# Nanobody swaps against an acyl carrier protein

The target is the acyl carrier protein from Pseudomonadota: MDSVDFLARIADALDYDGKLVKGQNLEEIDVWDSLGILSIVELLEEMGVEVDINTINNLKTTDDLIAVAGNVIHE

The starting nanobody, numbered sequentially along its chain: QVQLQESGGGLVQAGGSLRLSCAASGNISSLYLMGWYRQAPGKEREFVAAIRTSGRPDYADSVKGRFTISRDNAKNTVYLQMNSLKPEDTAVYYCASVSKGYWGQGTQVTVSS

Backbone model:
């Protein structure tokens, strides 16, 4: 999947009303909280990306999320 | 649809132990990530522990080494073993599958000093 599709899947998993874009600050997103972070961990692991909850909790931007997804993302 | 019901809460002295149970009305083997959250009065709900279908757990730093999460898919139950309890652990504890929007009603844990 490409990064646009990935961020759409992230937004859906968070039940976020807006659109997620590259370079966006995660802490400005109201659904980026302790509950949303577990939904993101589950989504990433369904895609085959093993992550720790603390790793996801420390991310700052949507670019960091794309980087964590690694080889799942291809432009 | 899965319904979740917590039990095992109560009043315990600091240093004591409790075991929380989360019984599900449906098959939890399809719920990849099950977890426990807690909420103290006037505070936001915070993550405590989560467990994957594989049995691989994650813990909040504040409980690591004291709490153990486990799951028994055959019994449709998730457990939280809470040891070395502190007054700061006082909260309502919720069982959840957050990505599926399934939450229990909560069970009160009160740790007296």
């Amino acid at each position: 999947m490409d990064s646009v599709d990935f961020l759409a899947r992230i937004a859906d998993a968070l039940d976020y009303d807006g659109k997620l874009v590259k370079g966006q600050n995660l802490e400005e997103i109201d659904v980026w909280d302790s509950l949303g972070i577990l939904s993101i961990v589950e989504l990433l692991e369904e895609m085959g990306v093993e992550v720790d909850i603390n790793t996801i909790n420390n991310l700052k931007t949507t670019d960091d999320l794309i980087a964590v997804a690694g080889n799942v993302i291809h432009e | 649809q899965v319904q979740l019901q917590e039990s095992g809460g109560g009043l315990v002295q600091a240093g004591g132990s409790l075991r929380l149970s989360c019984a599900a009305s449906g098959n939890i083997s399809s719920l990849y990530l099950m977890g426990w959250y807690r909420q103290a009065p006037g505070k936001e709900r915070e993550f405590v522990a989560a467990i994957r279908t594989s049995g691989r757990p994650d813990y909040a730093d504040s409980v690591k080494g004291r709490f153990t999460i486990s799951r028994d898919n055959a019994k449709n139950t998730v457990y939280l073993q809470m040891n070395s309890l502190k007054p700061e652990d006082t909260a309502v504890y919720y069982c959840a599958s957050v990505s599926k929007g399934y939450w229990g009603q909560g069970t009160q844990v009160t740790v007296s000093s």

Nothing here is measured: all structures and binding effects are computed predictions.

## R56→Y

The binder's R56, in CDR2, forms salt bridges with target E45 and D52. For R56→Y, the predicted outcome is a loss of affinity, so the starting sequence remains the working design. The variant has no reliable pose, probably because neutral tyrosine cannot replace a positive charge between acidic side chains.

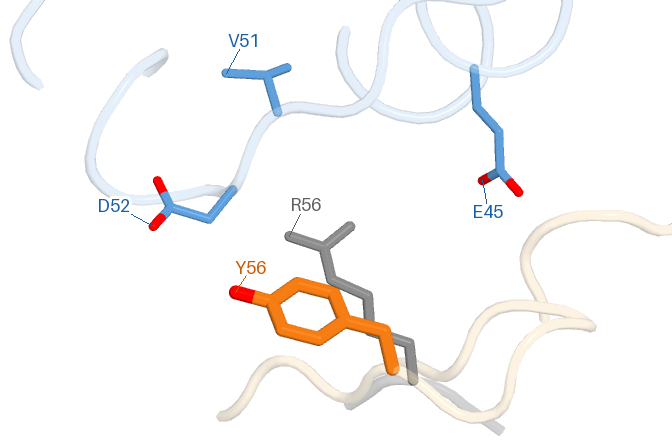
R56→Y is shown with the old side chain gray, the new one orange, and target E45, V51 and D52 blue. Here and below, any dashes link polar atoms that lie close in one sampled model; some don't hold up in repeat predictions, and the text doesn't count them.

## K100→R

The binder's K100, in CDR3, has no lasting contact with the target. Should K100→R be adopted, the target is expected to be held about as tightly. Arginine finds no steady partner either, although the binder's Y37 picks up contacts with target S34. The swap is not kept.

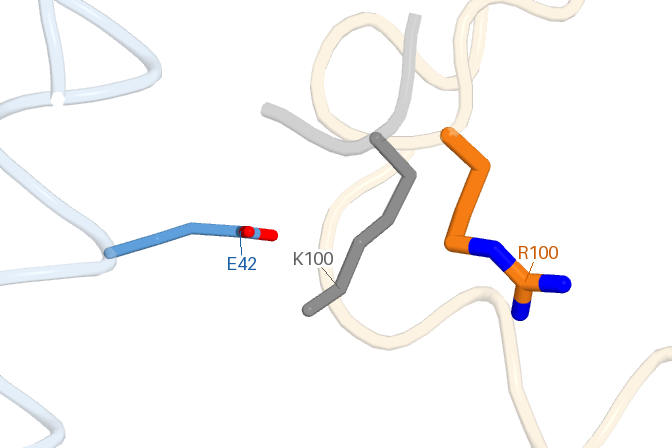
K100→R is shown with target E42.

## R52→L + D58→Y + Y59→R

In the binder's CDR2, R52 packs against target E45, forms a salt bridge with it and hydrogen-bonds to the target's V51 backbone. Binder D58 lies near target D52, packs on target I53 and bonds to its backbone, while binder Y59 grazes target N54. Modeling suggests that these swaps cost affinity, and they are dropped. No dependable pose emerges. Lost polar contacts are a plausible cause, but no single swap can be blamed.

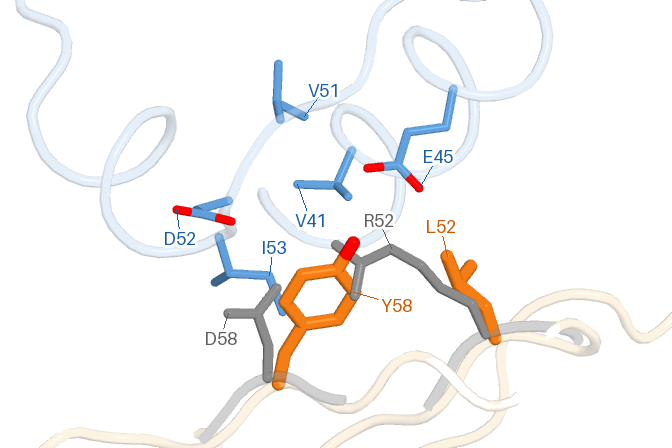
D58→Y and R52→L, laid onto the earlier design's pose, are shown with target V41, E45, V51, D52 and I53.

## R52→V

Here only the binder's R52, partner of target E45 and V51, changes. The prediction is a loss of affinity, and arginine stays. The model cannot place this variant with confidence. Valine has no polar side-chain atoms, so it likely leaves the target's carboxylate and backbone without a partner.

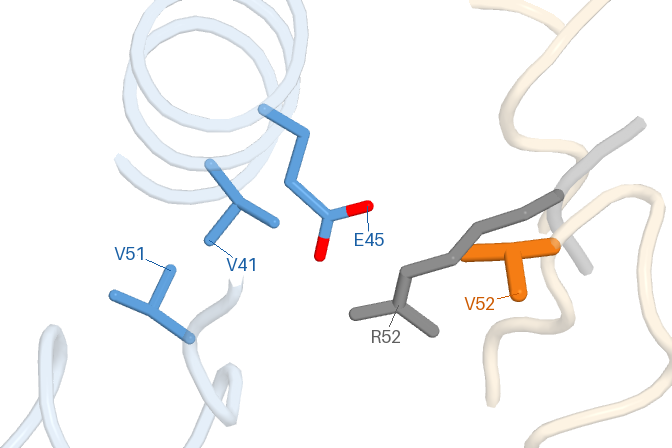
R52→V is shown with target V41, E45 and V51.

## R56→F + D58→Q + S99→N

The binder's R56 pairs with target E45 and D52, its D58 holds target I53, and its S99, in CDR3, hydrogen-bonds to target E42. With these swaps, the target is expected to be held more weakly, so none is kept. The pose is again uncertain. Phenylalanine removes the same charge that tyrosine did at 56, though the other swaps may contribute.

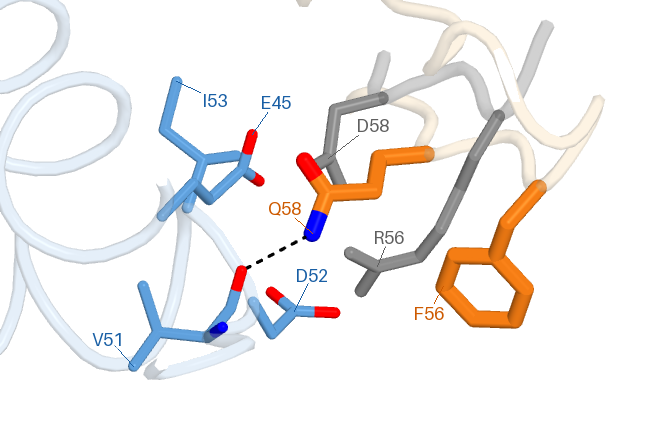
D58→Q and R56→F are shown with target E45, V51, D52 and I53.

## S99→E

This swap replaces only the binder's S99, which hydrogen-bonds to target E42. Modeling suggests that the binder gains affinity, and this becomes the working design.

E99 itself makes no steady contact. Elsewhere, binder L33 now packs on target I53, binder Y37 on target S34, and binder V98 on target E42 while leaving target L35. An extra acid beside an acidic surface is an unexpected improvement. The binder may seat itself differently, but the contacts do not explain why.

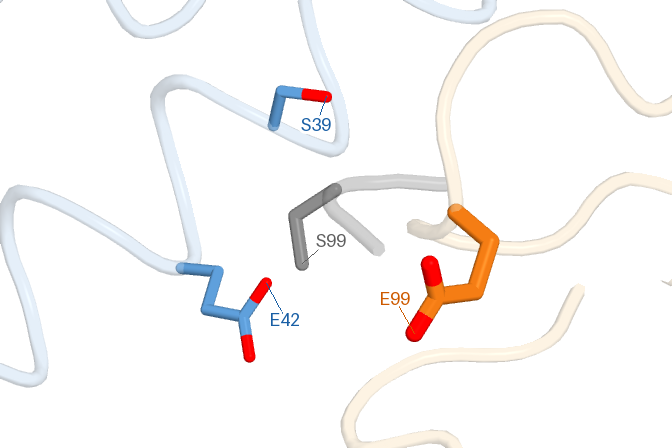
S99→E is shown with target S39 and E42.

## Y32→G

The binder's Y32, in CDR1, packs on target E42 and E45 and hydrogen-bonds to the latter. For Y32→G, the predicted outcome is weaker binding, and tyrosine stays. No convincing pose is found. Glycine removes the side chain and makes the backbone more flexible, and either could unsettle the loop.

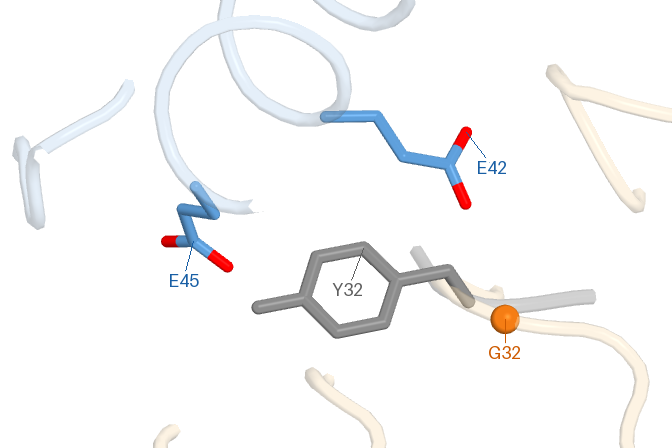
Y32→G is shown with target E42 and E45.

## G101→D

The binder's G101, in CDR3, only brushes target L35. Should it become aspartate, the target is expected to be held more weakly, so the swap is set aside. The variant lacks a trustworthy pose. A charge may sit poorly beside leucine, or the loop may need a shape that glycine adopts more easily.

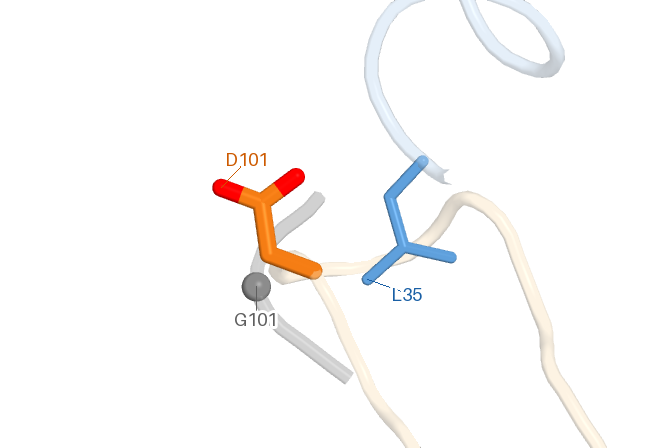
G101→D is shown with target L35.

## V98→S

The binder's V98, in CDR3, packs on target L38 and E42, and its backbone hydrogen-bonds to target S39. Modeling suggests that V98→S raises affinity, and it joins S99→E in the working design.

Serine keeps those contacts and adds a hydrogen bond to target E42. Its small hydroxyl-bearing side chain probably suits a spot where a leucine and a carboxylate meet: it still fits against the first and can bond to the second.

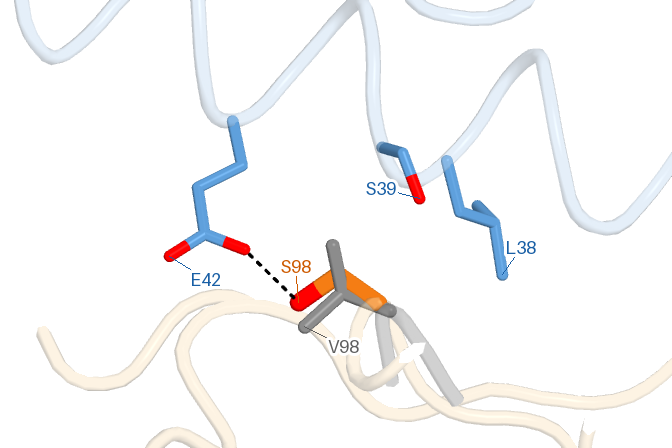
V98→S is shown with target L38, S39 and E42.

## R56→Y + Y59→L + K100→Y

In the working design, binder R56 forms a salt bridge with target E45, and the backbone of binder Y59 bonds to target N54. Binder K100 now reaches the backbone of target D12 and packs on target D15. The predicted outcome is a loss of affinity, and all three swaps are dropped.

Neither new tyrosine finds a steady contact, and binder D58 stops packing on target D52. L59 keeps its bond, which needs no particular side chain. The result fits the earlier cost of R56→Y, though the swaps are not separated here.

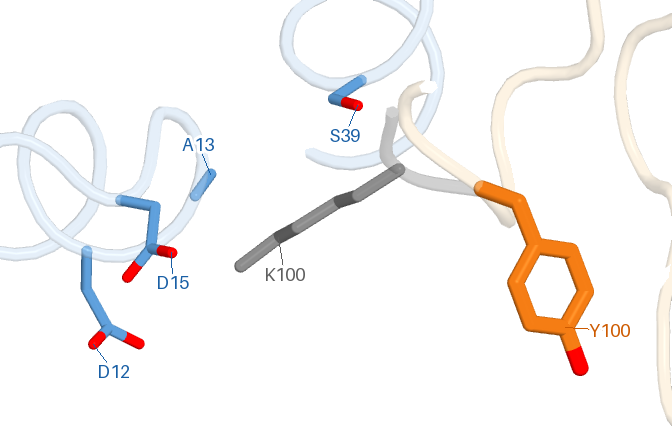
K100→Y is shown with target D12, A13, D15 and S39.

## L33→I + R52→H + Y102→V

The binder's L33, in CDR1, packs on target L38 and V41. Its R52 engages target E45 and the V51 backbone, and its Y102, in CDR3, skims target L35. With these swaps, the target is expected to be held more tightly, and all three enter the working design.

I33 packs on target V41 and E42, while V102 remains marginal. H52 hydrogen-bonds to target E45 and packs on both it and target I53. Binder T53 now bonds to target E45 through backbone and side chain, binder R56 pairs with target D52, and binder Y32 loses its hold on target E42 and E45. Histidine, unlike leucine or valine, can still give a carboxylate a polar partner, but the credit belongs to the set.

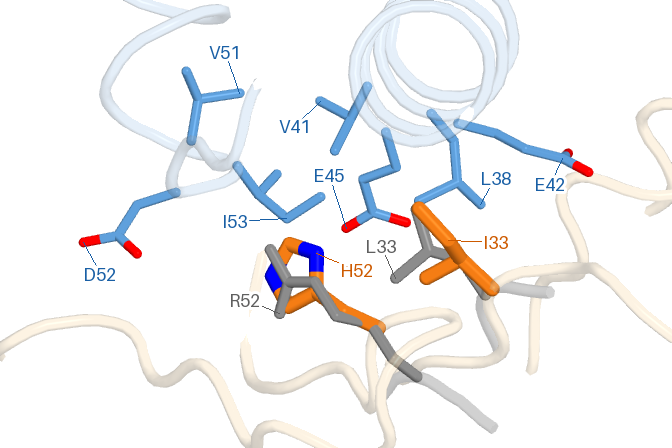
R52→H and L33→I are shown with target L38, V41, E42, E45, V51, D52 and I53.

## D58→N

The binder's D58 packs on target D52 and I53 and hydrogen-bonds to the latter's backbone, despite sharing D52's negative charge. Modeling suggests that D58→N loses a great deal of affinity, so aspartate stays.

Asparagine keeps only the packing on target I53. Other contacts form, but binder H52 no longer packs on target E45 or I53. The backbone bond, which a carboxylate accepts well, seems to matter more than relief from repulsion.

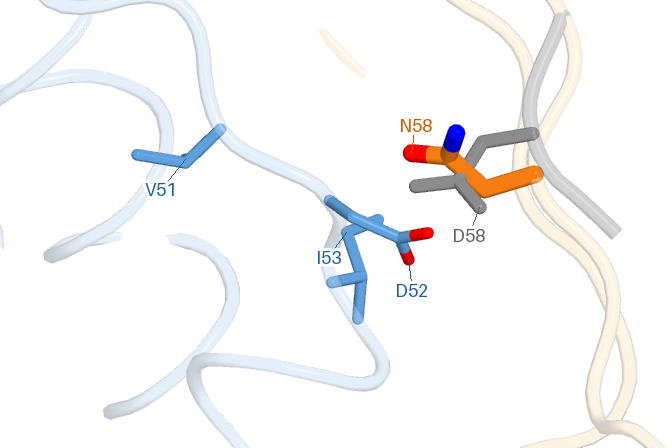
D58→N is shown with target V51, D52 and I53.

## D58→Y

The same binder aspartate, bonded to the backbone of target I53, now becomes an aromatic residue. The predicted outcome is a large loss of affinity, and the swap is rejected.

Tyrosine packs on target V41 and I53 and bonds to target E45, but the backbone bond is gone. Binder H52 and the backbone of binder T53 also lose their bonds to target E45. The ring probably disrupts a network worth more than its new contacts.

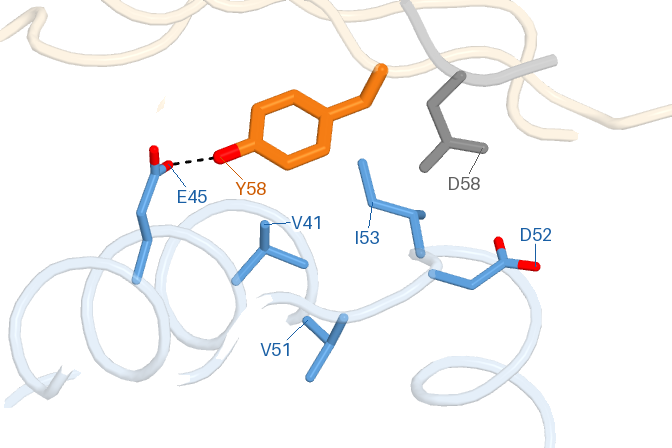
D58→Y is shown with target V41, E45, V51, D52 and I53.

## L31→F

The binder's L31, in CDR1, makes only glancing contact with target E42. Should L31→F be adopted, the target is expected to be held about equally well. Phenylalanine is just as peripheral, so its extra bulk apparently has little to press against. Leucine stays.

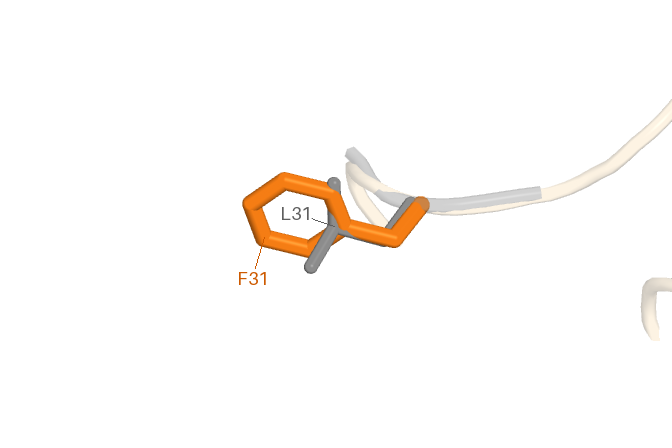
L31→F is shown with no target residue near enough to draw.

## A50→N

The binder's A50, in CDR2, lightly touches target I53. Modeling suggests that A50→N sharply lowers affinity, and it is not kept.

Asparagine packs on target I53, but binder H52 loses that contact. Binder T53 loses its backbone bond to target E45, and binder R56 its salt bridge with target D52. A larger, polar residue here likely crowds its neighbors out of position.

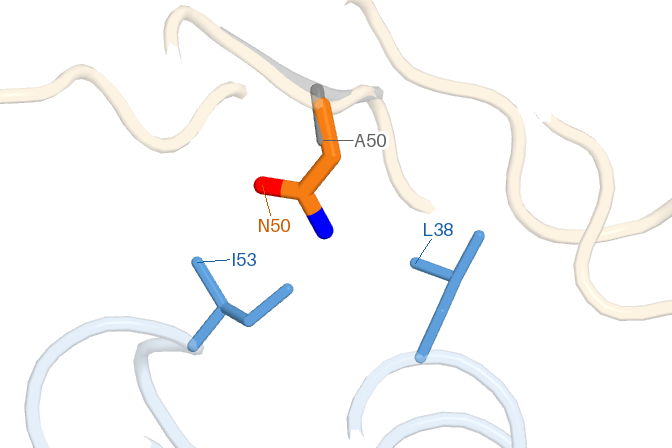
A50→N is shown with target L38 and I53.

## L31→F + I33→V + S98→T

The binder's L31 grazes target E42, and its I33 packs on target V41 and E42. Its S98 packs on target L38 and E42 and bonds to the latter. The predicted outcome is a loss of affinity, leaving the working design unchanged.

V33 gains a backbone bond to target E42 but gives up target V41. T98 keeps the bond to target E42 without packing on it. Since L31→F alone made little difference, the other two swaps are the likelier causes.

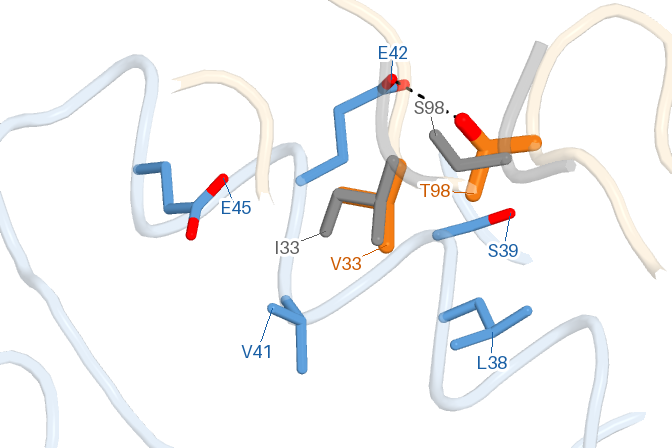
S98→T and I33→V are shown with target L38, S39, V41, E42 and E45.

## H52→Q

The binder's H52 bonds to target E45 and packs on it and on target I53. With glutamine there, the target is expected to be held more weakly, so histidine stays.

Q52 bonds to the backbone of target V51 instead, while binder T53 and S54 add contacts with target E45. Polarity alone seems insufficient: arginine and histidine both engage that glutamate directly, and glutamine does not.

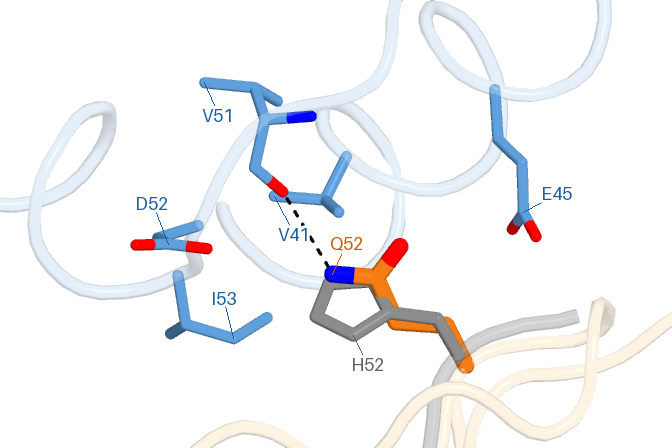
H52→Q is shown with target V41, E45, V51, D52 and I53.

## Y32→T

By now the binder's Y32 has only a faint contact with target E42. Modeling suggests that the binder retains its affinity upon Y32→T, and the swap is not taken up. Threonine is equally marginal. The earlier cost of glycine may reflect loop flexibility, or contacts that tyrosine made in that design and has since lost.

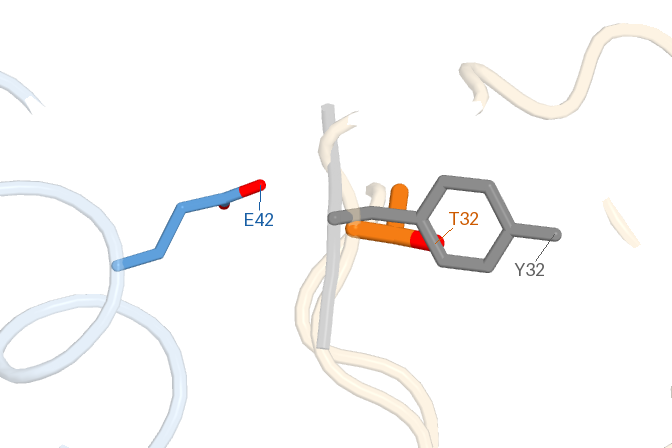
Y32→T is shown with target E42.

## S98→L

The binder's S98 sits against target L38 and E42, hydrogen-bonding to the glutamate. For S98→L, the predicted outcome is a large loss of affinity, and serine stays.

Leucine packs on target L38, S39 and E42 but cannot make the side-chain bond, and binder D58 stops packing on target I53. As the comparison with valine suggested, a small polar residue appears to serve better here than hydrophobic bulk.

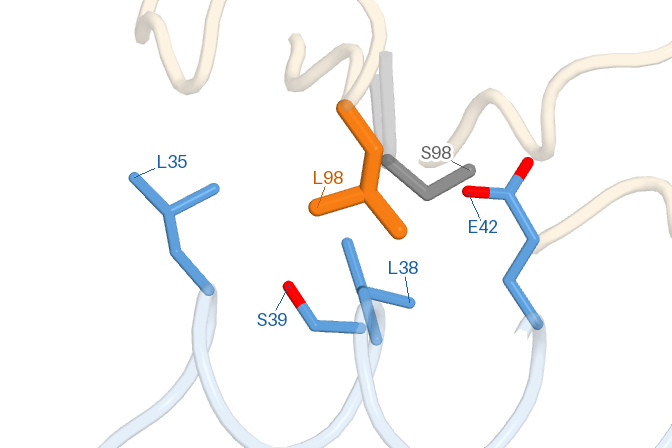
S98→L is shown with target L35, L38, S39 and E42.

## The final design

The best design overall carries L33→I + R52→H + V98→S + S99→E + Y102→V. It is predicted to bind far better than the start, with a confidently modeled interface.

Its sequence is: QVQLQESGGGLVQAGGSLRLSCAASGNISSLYIMGWYRQAPGKEREFVAAIHTSGRPDYADSVKGRFTISRDNAKNTVYLQMNSLKPEDTAVYYCASSEKGVWGQGTQVTVSS

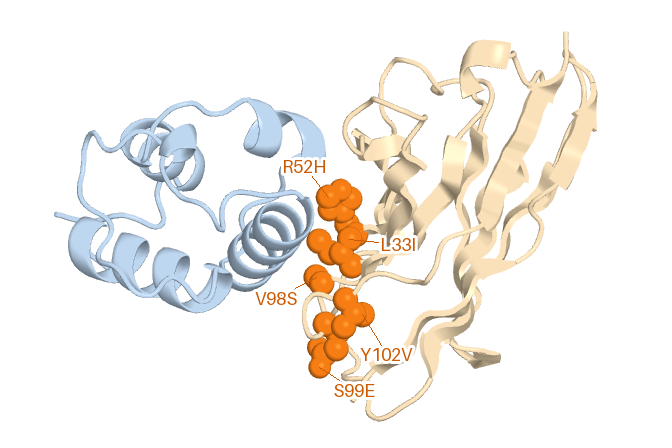
The final complex is shown with the target pale blue, the binder pale orange and the side chains that differ from the start as orange spheres.

## What this target wants from a binder

The predictions favor precise polar partners for the target's acidic side chains and exposed backbone. In the binder's CDR2, they favor histidine at 52, bonding to target E45 alongside binder T53. They also favor arginine at 56, which in the final model pairs with target E50 and D52, and aspartate at 58, bonding to the backbone of target I53. In CDR3, they favor serine at 98 for target E42, and glutamate at 99 for reasons the contacts leave unclear.

Packing completes the modeled interface: binder I33 on target V41 and E42, and the binder's framework residues F47 on target I53, Y37 on target S34, and W103 on target S34 and L35. Binder positions 31, 32 and 100 tolerate some substitutions.

The predictions argue against aromatic residues at binder 56, aliphatic ones or glutamine at 52, glycine at 32 and aspartate at 101. The largest predicted losses come from replacing D58, enlarging A50 to asparagine and putting leucine at 98.